# Fitting an antibody to an ArsR family regulator

A tryptophan on a helix, near a set of strands, is the landmark of this site on a bacterial ArsR family transcriptional regulator. The binder is an antibody Fv, numbered sequentially along each chain. All structures and binding outcomes here are computed, not measured.

Target sequence: MTEAINKKDLKQSYKDSPTTAGIYLIANTQTGHKLLASAANAQGVLNRHLFELKFGQHRNKALQQAWNQYGEPAFEFTVLEKVKPDEQNVKAALEKLLETWQQKLRIAHEHSY

Starting antibody: VH: QVQLQESGPGLVKPSETLSLTCTVSGFPVSKYVLHWVRQAPGKGLEWLGVIRSDRSTNYNTPFTSRLTISVDTSKNQFSLKLSSVTAADTAVYYCARGGWFGLSHWGQGTLVTVSS VL: EIVLTQSPDFQSVTPKEKVTITCRASQSVGVYLHWYQQKPDQSPKLLIKVAVVLVSGIPSRFSGSGSGTDFTLTINSLEAEDAATYYCQQSDRFPLTFGQGTKLEIK

Predicted starting complex, target first:
């Protein structure tokens, strides 16, 4: 997760390179529990989740416990949708996409990490 | 490299038990969600059942009394037994791996004919 | 049990044309609907997962849309190699069910 992006770097990212911002999902294929979230770099954050889970240091205790119980093979990591390359307000777009995907996936509270 | 391969007899007599094995490579059977699917000649796909890492199963409704899916971790295989077969059980049988996001890996299929 | 009804059952299509196949579920399945391609004498191949996500390695001419009960698979510019039978499948609840299939032929 990068927090030190200045305005110029952000503007250049929109115009000259593919967007990295998007909605991602971590799903336990054994139980159906899911973590749905947005990120400025969706694939990068998924890679960080994998790293933290492998080393037992993930902040989400329920996810870490399920990972320890079911193992890495039980989990699927997917980028569901990226923000369009020409998007003017990435943060607002991510919030809208997240709400939309929350409704589409119908994740019950008891099946949410 | 993930691979699944079905094996078993191609001909089974009516009333006997159809027994198939899926041999897998590239992943441990004990850690994945595994399915059997069949397809009668010229017909569509029919899901038979699933087995999970804790060995729990779900079977399609018409098969609950006849179908058993099991895992052999020492051979890295999982198997299907379908008892009391009739000609209606003639089909290509596929083993597959997948979960909530679809069946991402399939075997090549094996034809089983039920005939006297 | 959730019945998936595909339309059409069969379609003869000229290369380069846009093809649309629909799948209607008897009850809402959310986005837990997937599309497969099956060529003659081959196993099914997953094309689209969760209604809209293109599987890695699948050509970009394939796309999926829909949620709830109504879903569409689109092939934007058909190629000869796309001649196959296409199936939708839901994973929202047991038993897992497939649509009856849509056969596409070229010419």
């Amino acid at each position: 997760m990068t927090e030190a992006i200045n305005k110029k770097d952000l503007k250049q990212s929109y115009k000259d390179s593919p967007t990295t911002a998007g909605i991602y999902l971590i799903a336990n294929t054994q139980t159906g529990h899911k973590l749905l979230a947005s990120a400025a770099n969706a694939q990068g954050v998924l890679n960080r989740h994998l790293f933290e889970l492998k080393f037992g240091q993930h902040r989400n205790k329920a996810l870490q416990q399920a990972w320890n119980q079911y193992g890495e093979p039980a989990f699927e990591f997917t980028v569901l949708e990226k923000v369009k390359p020409d998007e003017q307000n990435v943060k607002a777009a991510l919030e809208k996409l997240l709400e939309t995907w929350q409704q589409k996936l119908r994740i019950a509270h008891e099946h949410s990490y | 490299q993930v691979q699944l391969q079905e094996s078993g007899p191609g001909l089974v007599k009516p009333s006997e038990t159809l027994s198939l094995t899926c041999t897998v490579s590239g992943f441990p059977v004990s850690k994945y969600v595994l399915h059997w699917v069949r397809q009668a000649p010229g017909k569509g796909l029919e899901w038979l059942g699933v087995i999970r890492s804790d060995r729990s199963t779900n079977y399609n409704t018409p098969f609950t009394s006849r179908l058993t899916i099991s895992v052999d971790t020492s051979k890295n295989q999982f198997s299907l037994k379908l008892s009391s077969v009739t000609a209606a059980d003639t089909a290509v049988y596929y083993c597959a791996r997948g979960g909530w996001f679809g069946l991402s890996h399939w075997g090549q299929g094996t034809l089983v004919t039920v005939s006297s | 049990e959730i019945v998936l009804t595909q339309s059409p059952d069969f379609q003869s299509v000229t290369p380069k044309e846009k093809v649309t196949i629909t799948c209607r579920a008897s009850q809402s399945v959310g986005v837990y609907l997937h599309w497969y391609q099956q060529k003659p004498d081959q196993s099914p191949k997953l094309l689209i997962k969760v209604a809209v996500v293109l599987v890695s390695g699948i050509p970009s001419r394939f796309s999926g849309s829909g949620s709830g009960t109504d879903f569409t698979l689109t092939i934007n510019s058909l190629e000869a190699e796309d001649a196959a039978t296409y199936y939708c499948q839901q994973s929202d609840r047991f038993p897992l069910t497939f649509g009856q299939g849509t056969k596409l032929e070229i010419k």

Each trial is compared with the parent sequence, meaning the best design so far.

## 1. Heavy-chain W100

What's the likely effect of W to V at heavy-chain position 100? Likely a loss in binding. W100, in CDR-H3, rests against target T29 and G32. Valine may fill that space poorly, but the variant has no reliable modelled pose to confirm this.

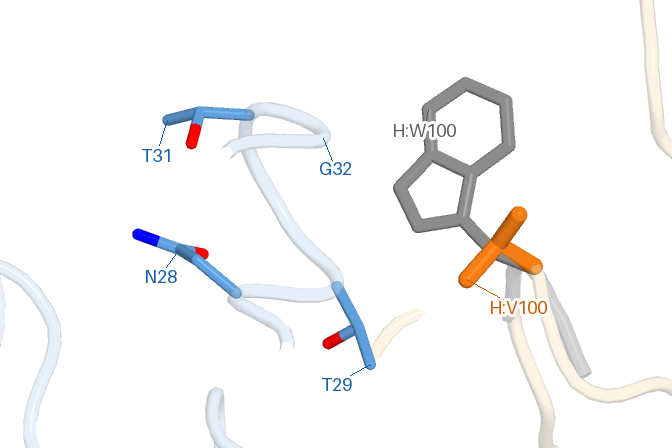
Heavy-chain W to V at position 100 near target T29 and G32, with the old side chain gray, the new orange and target residues blue. In every panel, a dashed line is a polar contact in that particular model; a bond that most other predictions lack is treated as absent in the text.

## 2. Light-chain R93

Does R to D at light-chain position 93 improve, impair or maintain binding? It likely impairs it. R93 lies near target R106, so removing the repulsion looks attractive. Yet the variant's placement is uncertain, and the contacts do not explain the loss.

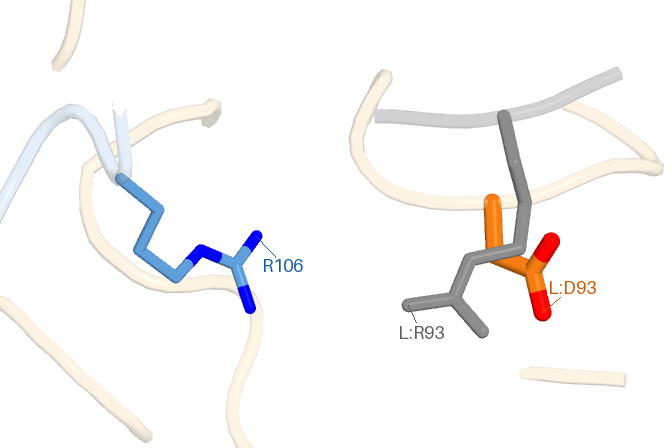
Light-chain R to D at position 93, with target R106.

## 3. Heavy-chain V33 and W100

Do V to S at heavy-chain position 33 and W to H at position 100 improve affinity? No, predicted affinity drops. V33 grazes target T29 and Q30, and W100 leans on the same region. With paired replacements and no dependable structure, neither can be blamed alone.

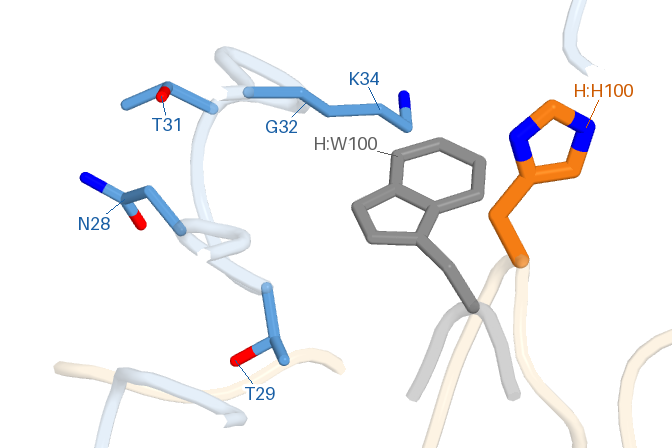
Heavy-chain W to H at position 100, with target T29, G32 and K34.

## 4. Heavy-chain S53

What should follow from S to K at heavy-chain position 53? Likely weaker binding. This CDR-H2 serine hydrogen-bonds to target Q30 through its backbone and side chain. A long lysine probably cannot reproduce that close fit, though its position is unresolved.

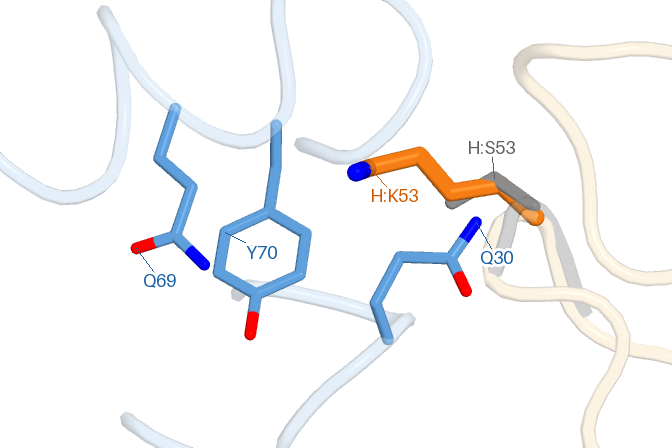
Heavy-chain S to K at position 53, overlaid on the parent pose, with target Q30 and Y70.

## 5. Heavy-chain S53 and light-chain V31

Would S to R at heavy-chain position 53, with V to T at light-chain position 31, help, harm or preserve binding? It likely harms it. Arginine removes the hydroxyl that bonds to target Q30, while threonine adds polarity where valine meets target K104 and L105. Either could matter, and no trustworthy pose emerges.

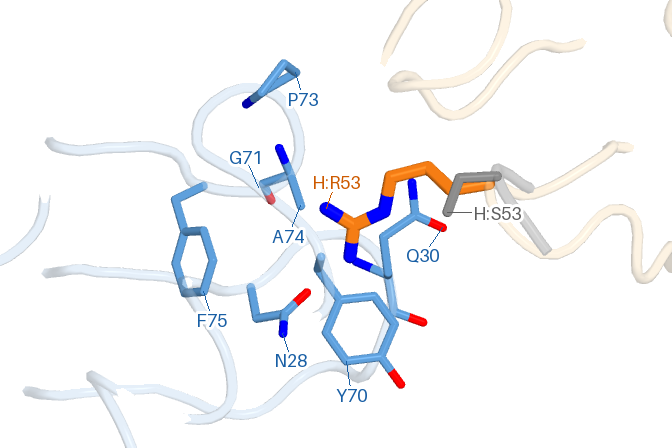
Heavy-chain S to R at position 53, overlaid on the parent pose, with target Q30, Y70 and P73.

## 6. Heavy-chain Y32 and light-chain V53

Does affinity rise with Y to M at heavy-chain position 32 and V to A at light-chain position 53? No, it is predicted to fall. The tyrosine lies against target P73, and the valine against target L80. Both replacements may reduce nonpolar packing, although the new contacts are uncertain.

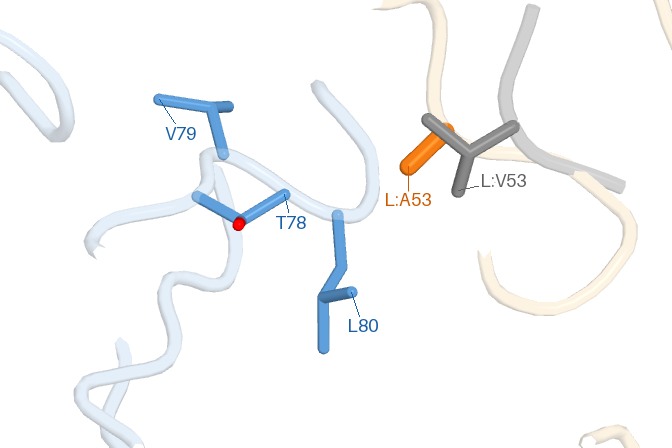
Light-chain V to A at position 53, with target T78, V79 and L80.

## 7. Light-chain G30

What's the likely effect of G to L at light-chain position 30? Likely a gain in binding. Glycine, in CDR-L1, hardly reaches target K104 and R106. Leucine settles against R106, and neighboring light-chain V31 gains contact with target W101.

Light-chain D92 loses its salt bridge to R106, while light-chain R93 no longer brings a like charge close to it. Packing along this arginine may be worth more than that mixed charge arrangement. L30 joins the parent sequence.

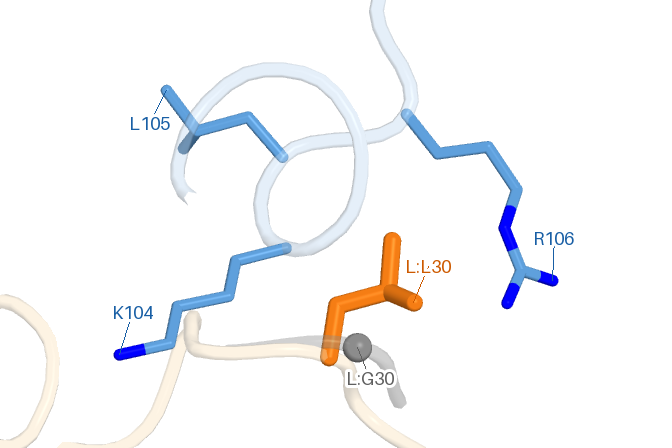
Light-chain G to L at position 30, with target K104, L105 and R106.

## 8. Heavy-chain Y32

Does Y to I at heavy-chain position 32 improve, impair or maintain binding? It likely impairs it severely. Aromatic rings often stack well on proline, and this CDR-H1 tyrosine meets target P73. Isoleucine, like methionine earlier, lacks that flat face, a plausible explanation although the variant cannot be placed reliably.

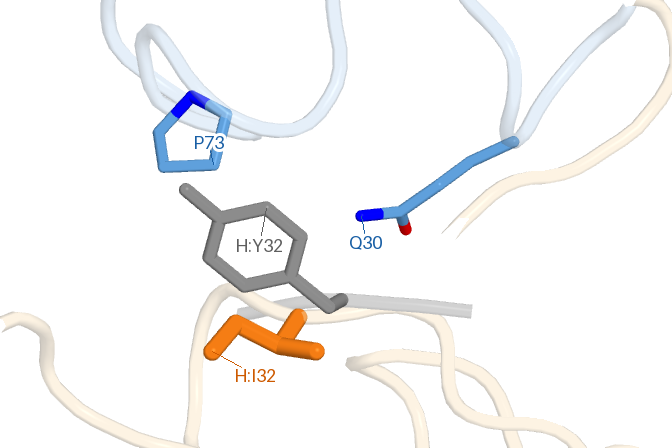
Heavy-chain Y to I at position 32, with target Q30 and P73.

## 9. Heavy-chain W100

Does W to E at heavy-chain position 100 improve affinity? Yes, predicted affinity improves greatly. In the current parent sequence, tryptophan touches target G32 and K34. Glutamate forms a salt bridge with K34, and heavy-chain F101 also gains contact with that lysine. A complementary charge seems to suit this spot better than a bulky ring. E100 is carried forward.

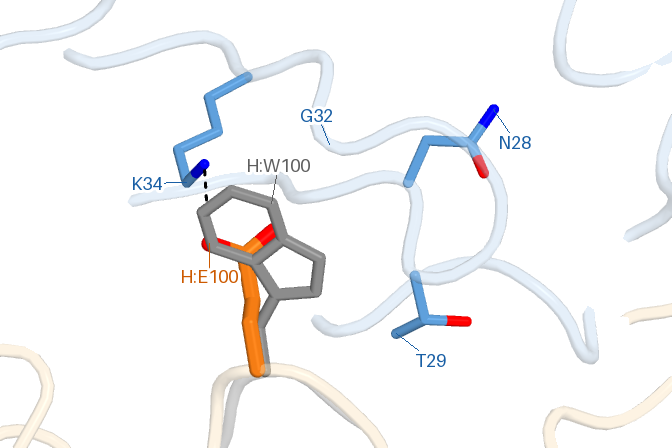
Heavy-chain W to E at position 100, with target G32 and K34.

## 10. Heavy-chain E100

What would you expect from E to V at heavy-chain position 100? Likely a loss in binding. Valine touches target K34 but cannot form the salt bridge, and heavy-chain F101 trades target K34 for T78. Nonpolar contact apparently does not repay the lost polar interaction, so E100 stays.

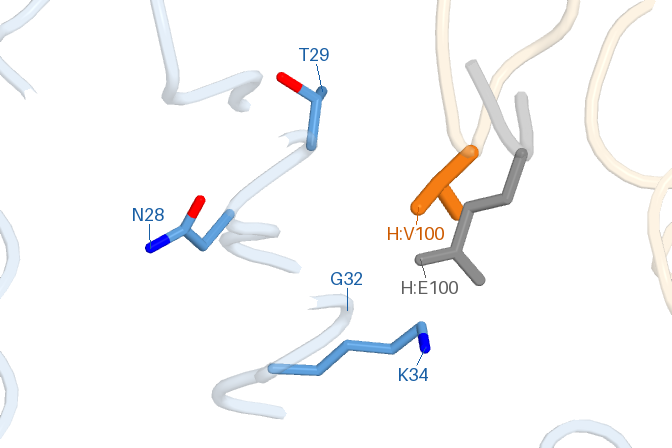
Heavy-chain E to V at position 100, with target T29 and K34.

## 11. Heavy-chain E100 and light-chain S91

Do E to T at heavy-chain position 100 and S to N at light-chain position 91 strengthen, weaken or maintain binding? They likely strengthen it. The salt bridge goes, but T100 nestles against target A27, and the backbones of heavy-chain T100 and F101 hydrogen-bond to target E76. F101 leaves target K34 and gains F77 and T78, while light-chain V53 loses contact with T78.

A closer fit of CDR-H3 along the strands may explain the gain. Neither residue at light-chain position 91 touches the target consistently, but an indirect contribution remains possible. Both replacements enter the parent sequence.

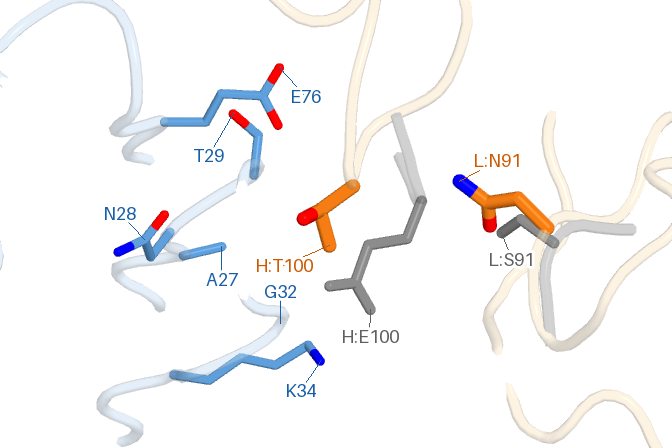
Heavy-chain E to T at position 100 and light-chain S to N at position 91, with target A27, K34 and E76.

## 12. Heavy-chain S53

Does S to T at heavy-chain position 53 raise affinity? No, predicted affinity drops sharply. Threonine touches target Q30 and keeps a side-chain hydrogen bond, but the backbone bond disappears. Heavy-chain V33 also loses target T29, and heavy-chain F101 loses target F77 and T78. Even an added methyl group seems enough to disturb the fit.

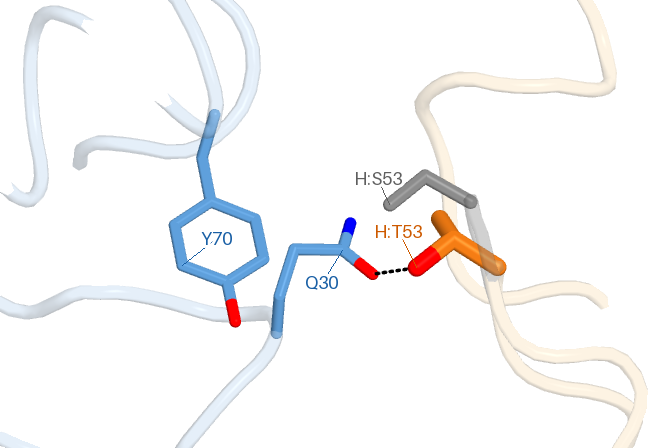
Heavy-chain S to T at position 53, with target Q30 and Y70.

## 13. Heavy-chain V33 and light-chain Y32

What's the likely effect of V to N at heavy-chain position 33 with Y to M at light-chain position 32? Likely a large loss in binding. Asparagine exchanges packing for hydrogen bonds to target T29 and Q30. Methionine only brushes target L105, whereas tyrosine lay against K34 and L105 and bonded to the latter's backbone. Heavy-chain F101 also loses target A27 and E76. The new bonds apparently cannot offset the lost packing, though neither replacement is tested alone.

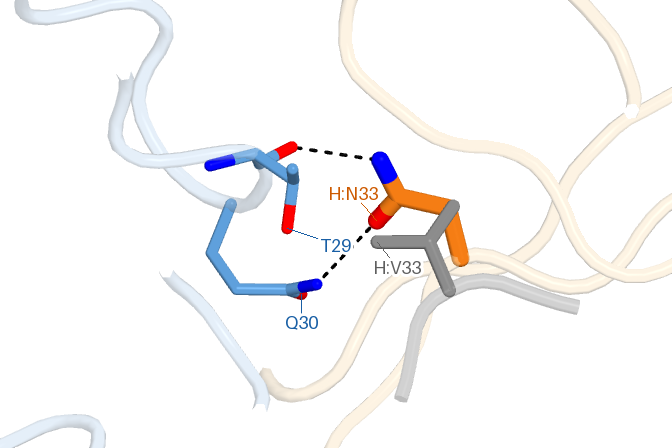
Heavy-chain V to N at position 33, with target T29 and Q30.

## 14. Light-chain V31 and V53

Do V to K at light-chain position 31 and V to F at position 53 improve, impair or maintain binding? They likely impair it greatly. V31 sits against target W101, K104 and L105, and V53 against target L80. Lysine might repel K104 and phenylalanine might crowd L80, but the modelled complex is too uncertain to tell.

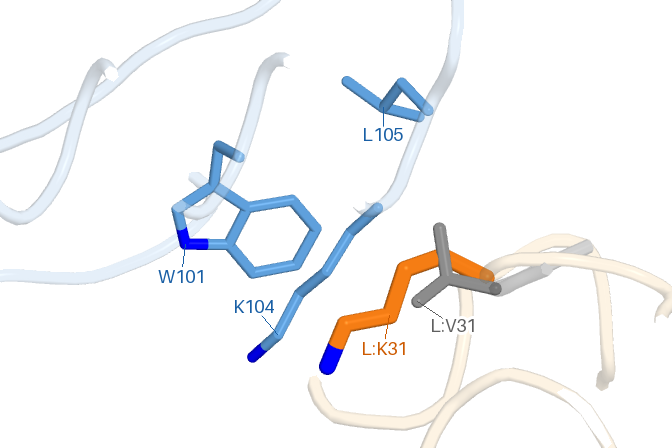
Light-chain V to K at position 31, overlaid on the parent pose, with target W101, K104 and L105.

## 15. Light-chain L30 and V50

Is affinity improved by L to G at light-chain position 30 and V to H at position 50? No, it is predicted to fall steeply. Glycine gives up the packing against target R106, while histidine puts a polar ring where valine meets target L80 and W101. No convincing pose results, and histidine's share of the loss is unknown.

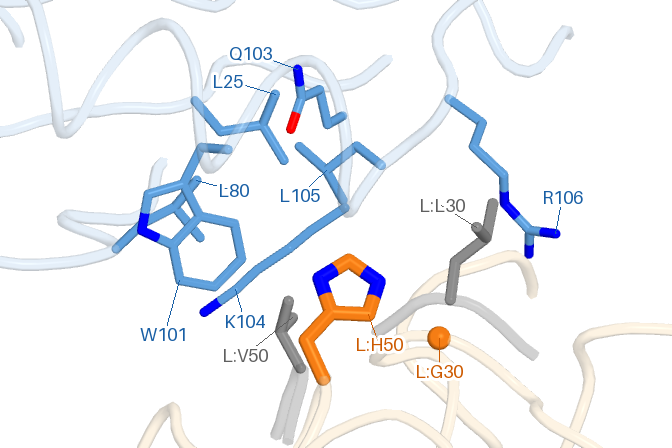
Light-chain L to G at position 30 and V to H at position 50, with target L80, W101 and R106.

## 16. Light-chain Y32

What should follow from Y to F at light-chain position 32? Likely no real change in binding. The ring still covers target K34 and L105, although the bond to the L105 backbone goes. Light-chain S67 gains target K104, and light-chain V50 loses target W101. The ring appears to matter more than its hydroxyl. The parent sequence keeps tyrosine.

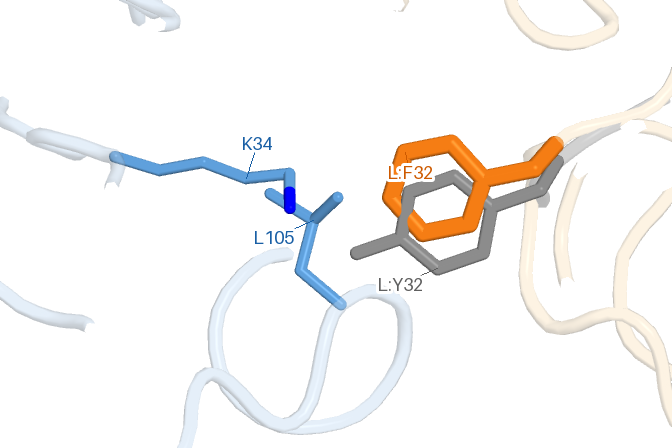
Light-chain Y to F at position 32, with target K34 and L105.

## What this target wants

The best design overall comes from trial 11: VH: QVQLQESGPGLVKPSETLSLTCTVSGFPVSKYVLHWVRQAPGKGLEWLGVIRSDRSTNYNTPFTSRLTISVDTSKNQFSLKLSSVTAADTAVYYCARGGTFGLSHWGQGTLVTVSS VL: EIVLTQSPDFQSVTPKEKVTITCRASQSVLVYLHWYQQKPDQSPKLLIKVAVVLVSGIPSRFSGSGSGTDFTLTINSLEAEDAATYYCQQNDRFPLTFGQGTKLEIK

It carries heavy-chain T100 and light-chain L30 and N91. Its interface is modelled with confidence, and its predicted binding is far better than the starting antibody's.

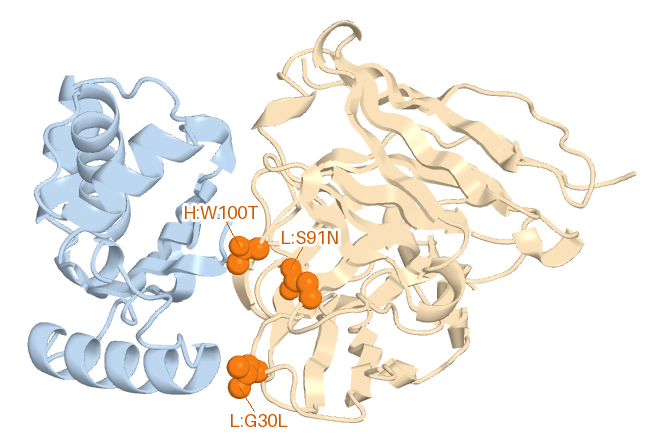
The final complex, with the target pale blue, the binder pale orange and side chains that differ from the start as orange spheres.

On the heavy chain, the predictions favor tyrosine at 32 against target P73, a small serine at 53 bonding to target Q30, and phenylalanine at 101 across the strands. At 100 they favor a polar residue: glutamate paired with target K34 or, better still alongside light-chain N91, threonine with its backbone bonded to target E76.

On the light chain, they favor leucine at 30 against target R106 and an aromatic ring at 32 over target K34 and L105. Compact valines at 31, 50, 52 and 53 cover the patch around target W101 and L80.

The predictions discourage enlarging heavy-chain S53, removing the ring of heavy-chain Y32, placing valine at heavy-chain 100 and reversing the charge of light-chain R93. More tentatively, since the evidence comes from paired replacements, they discourage adding polarity at heavy-chain 33 or changing the size or polarity of the light-chain valines at 31, 50 and 53.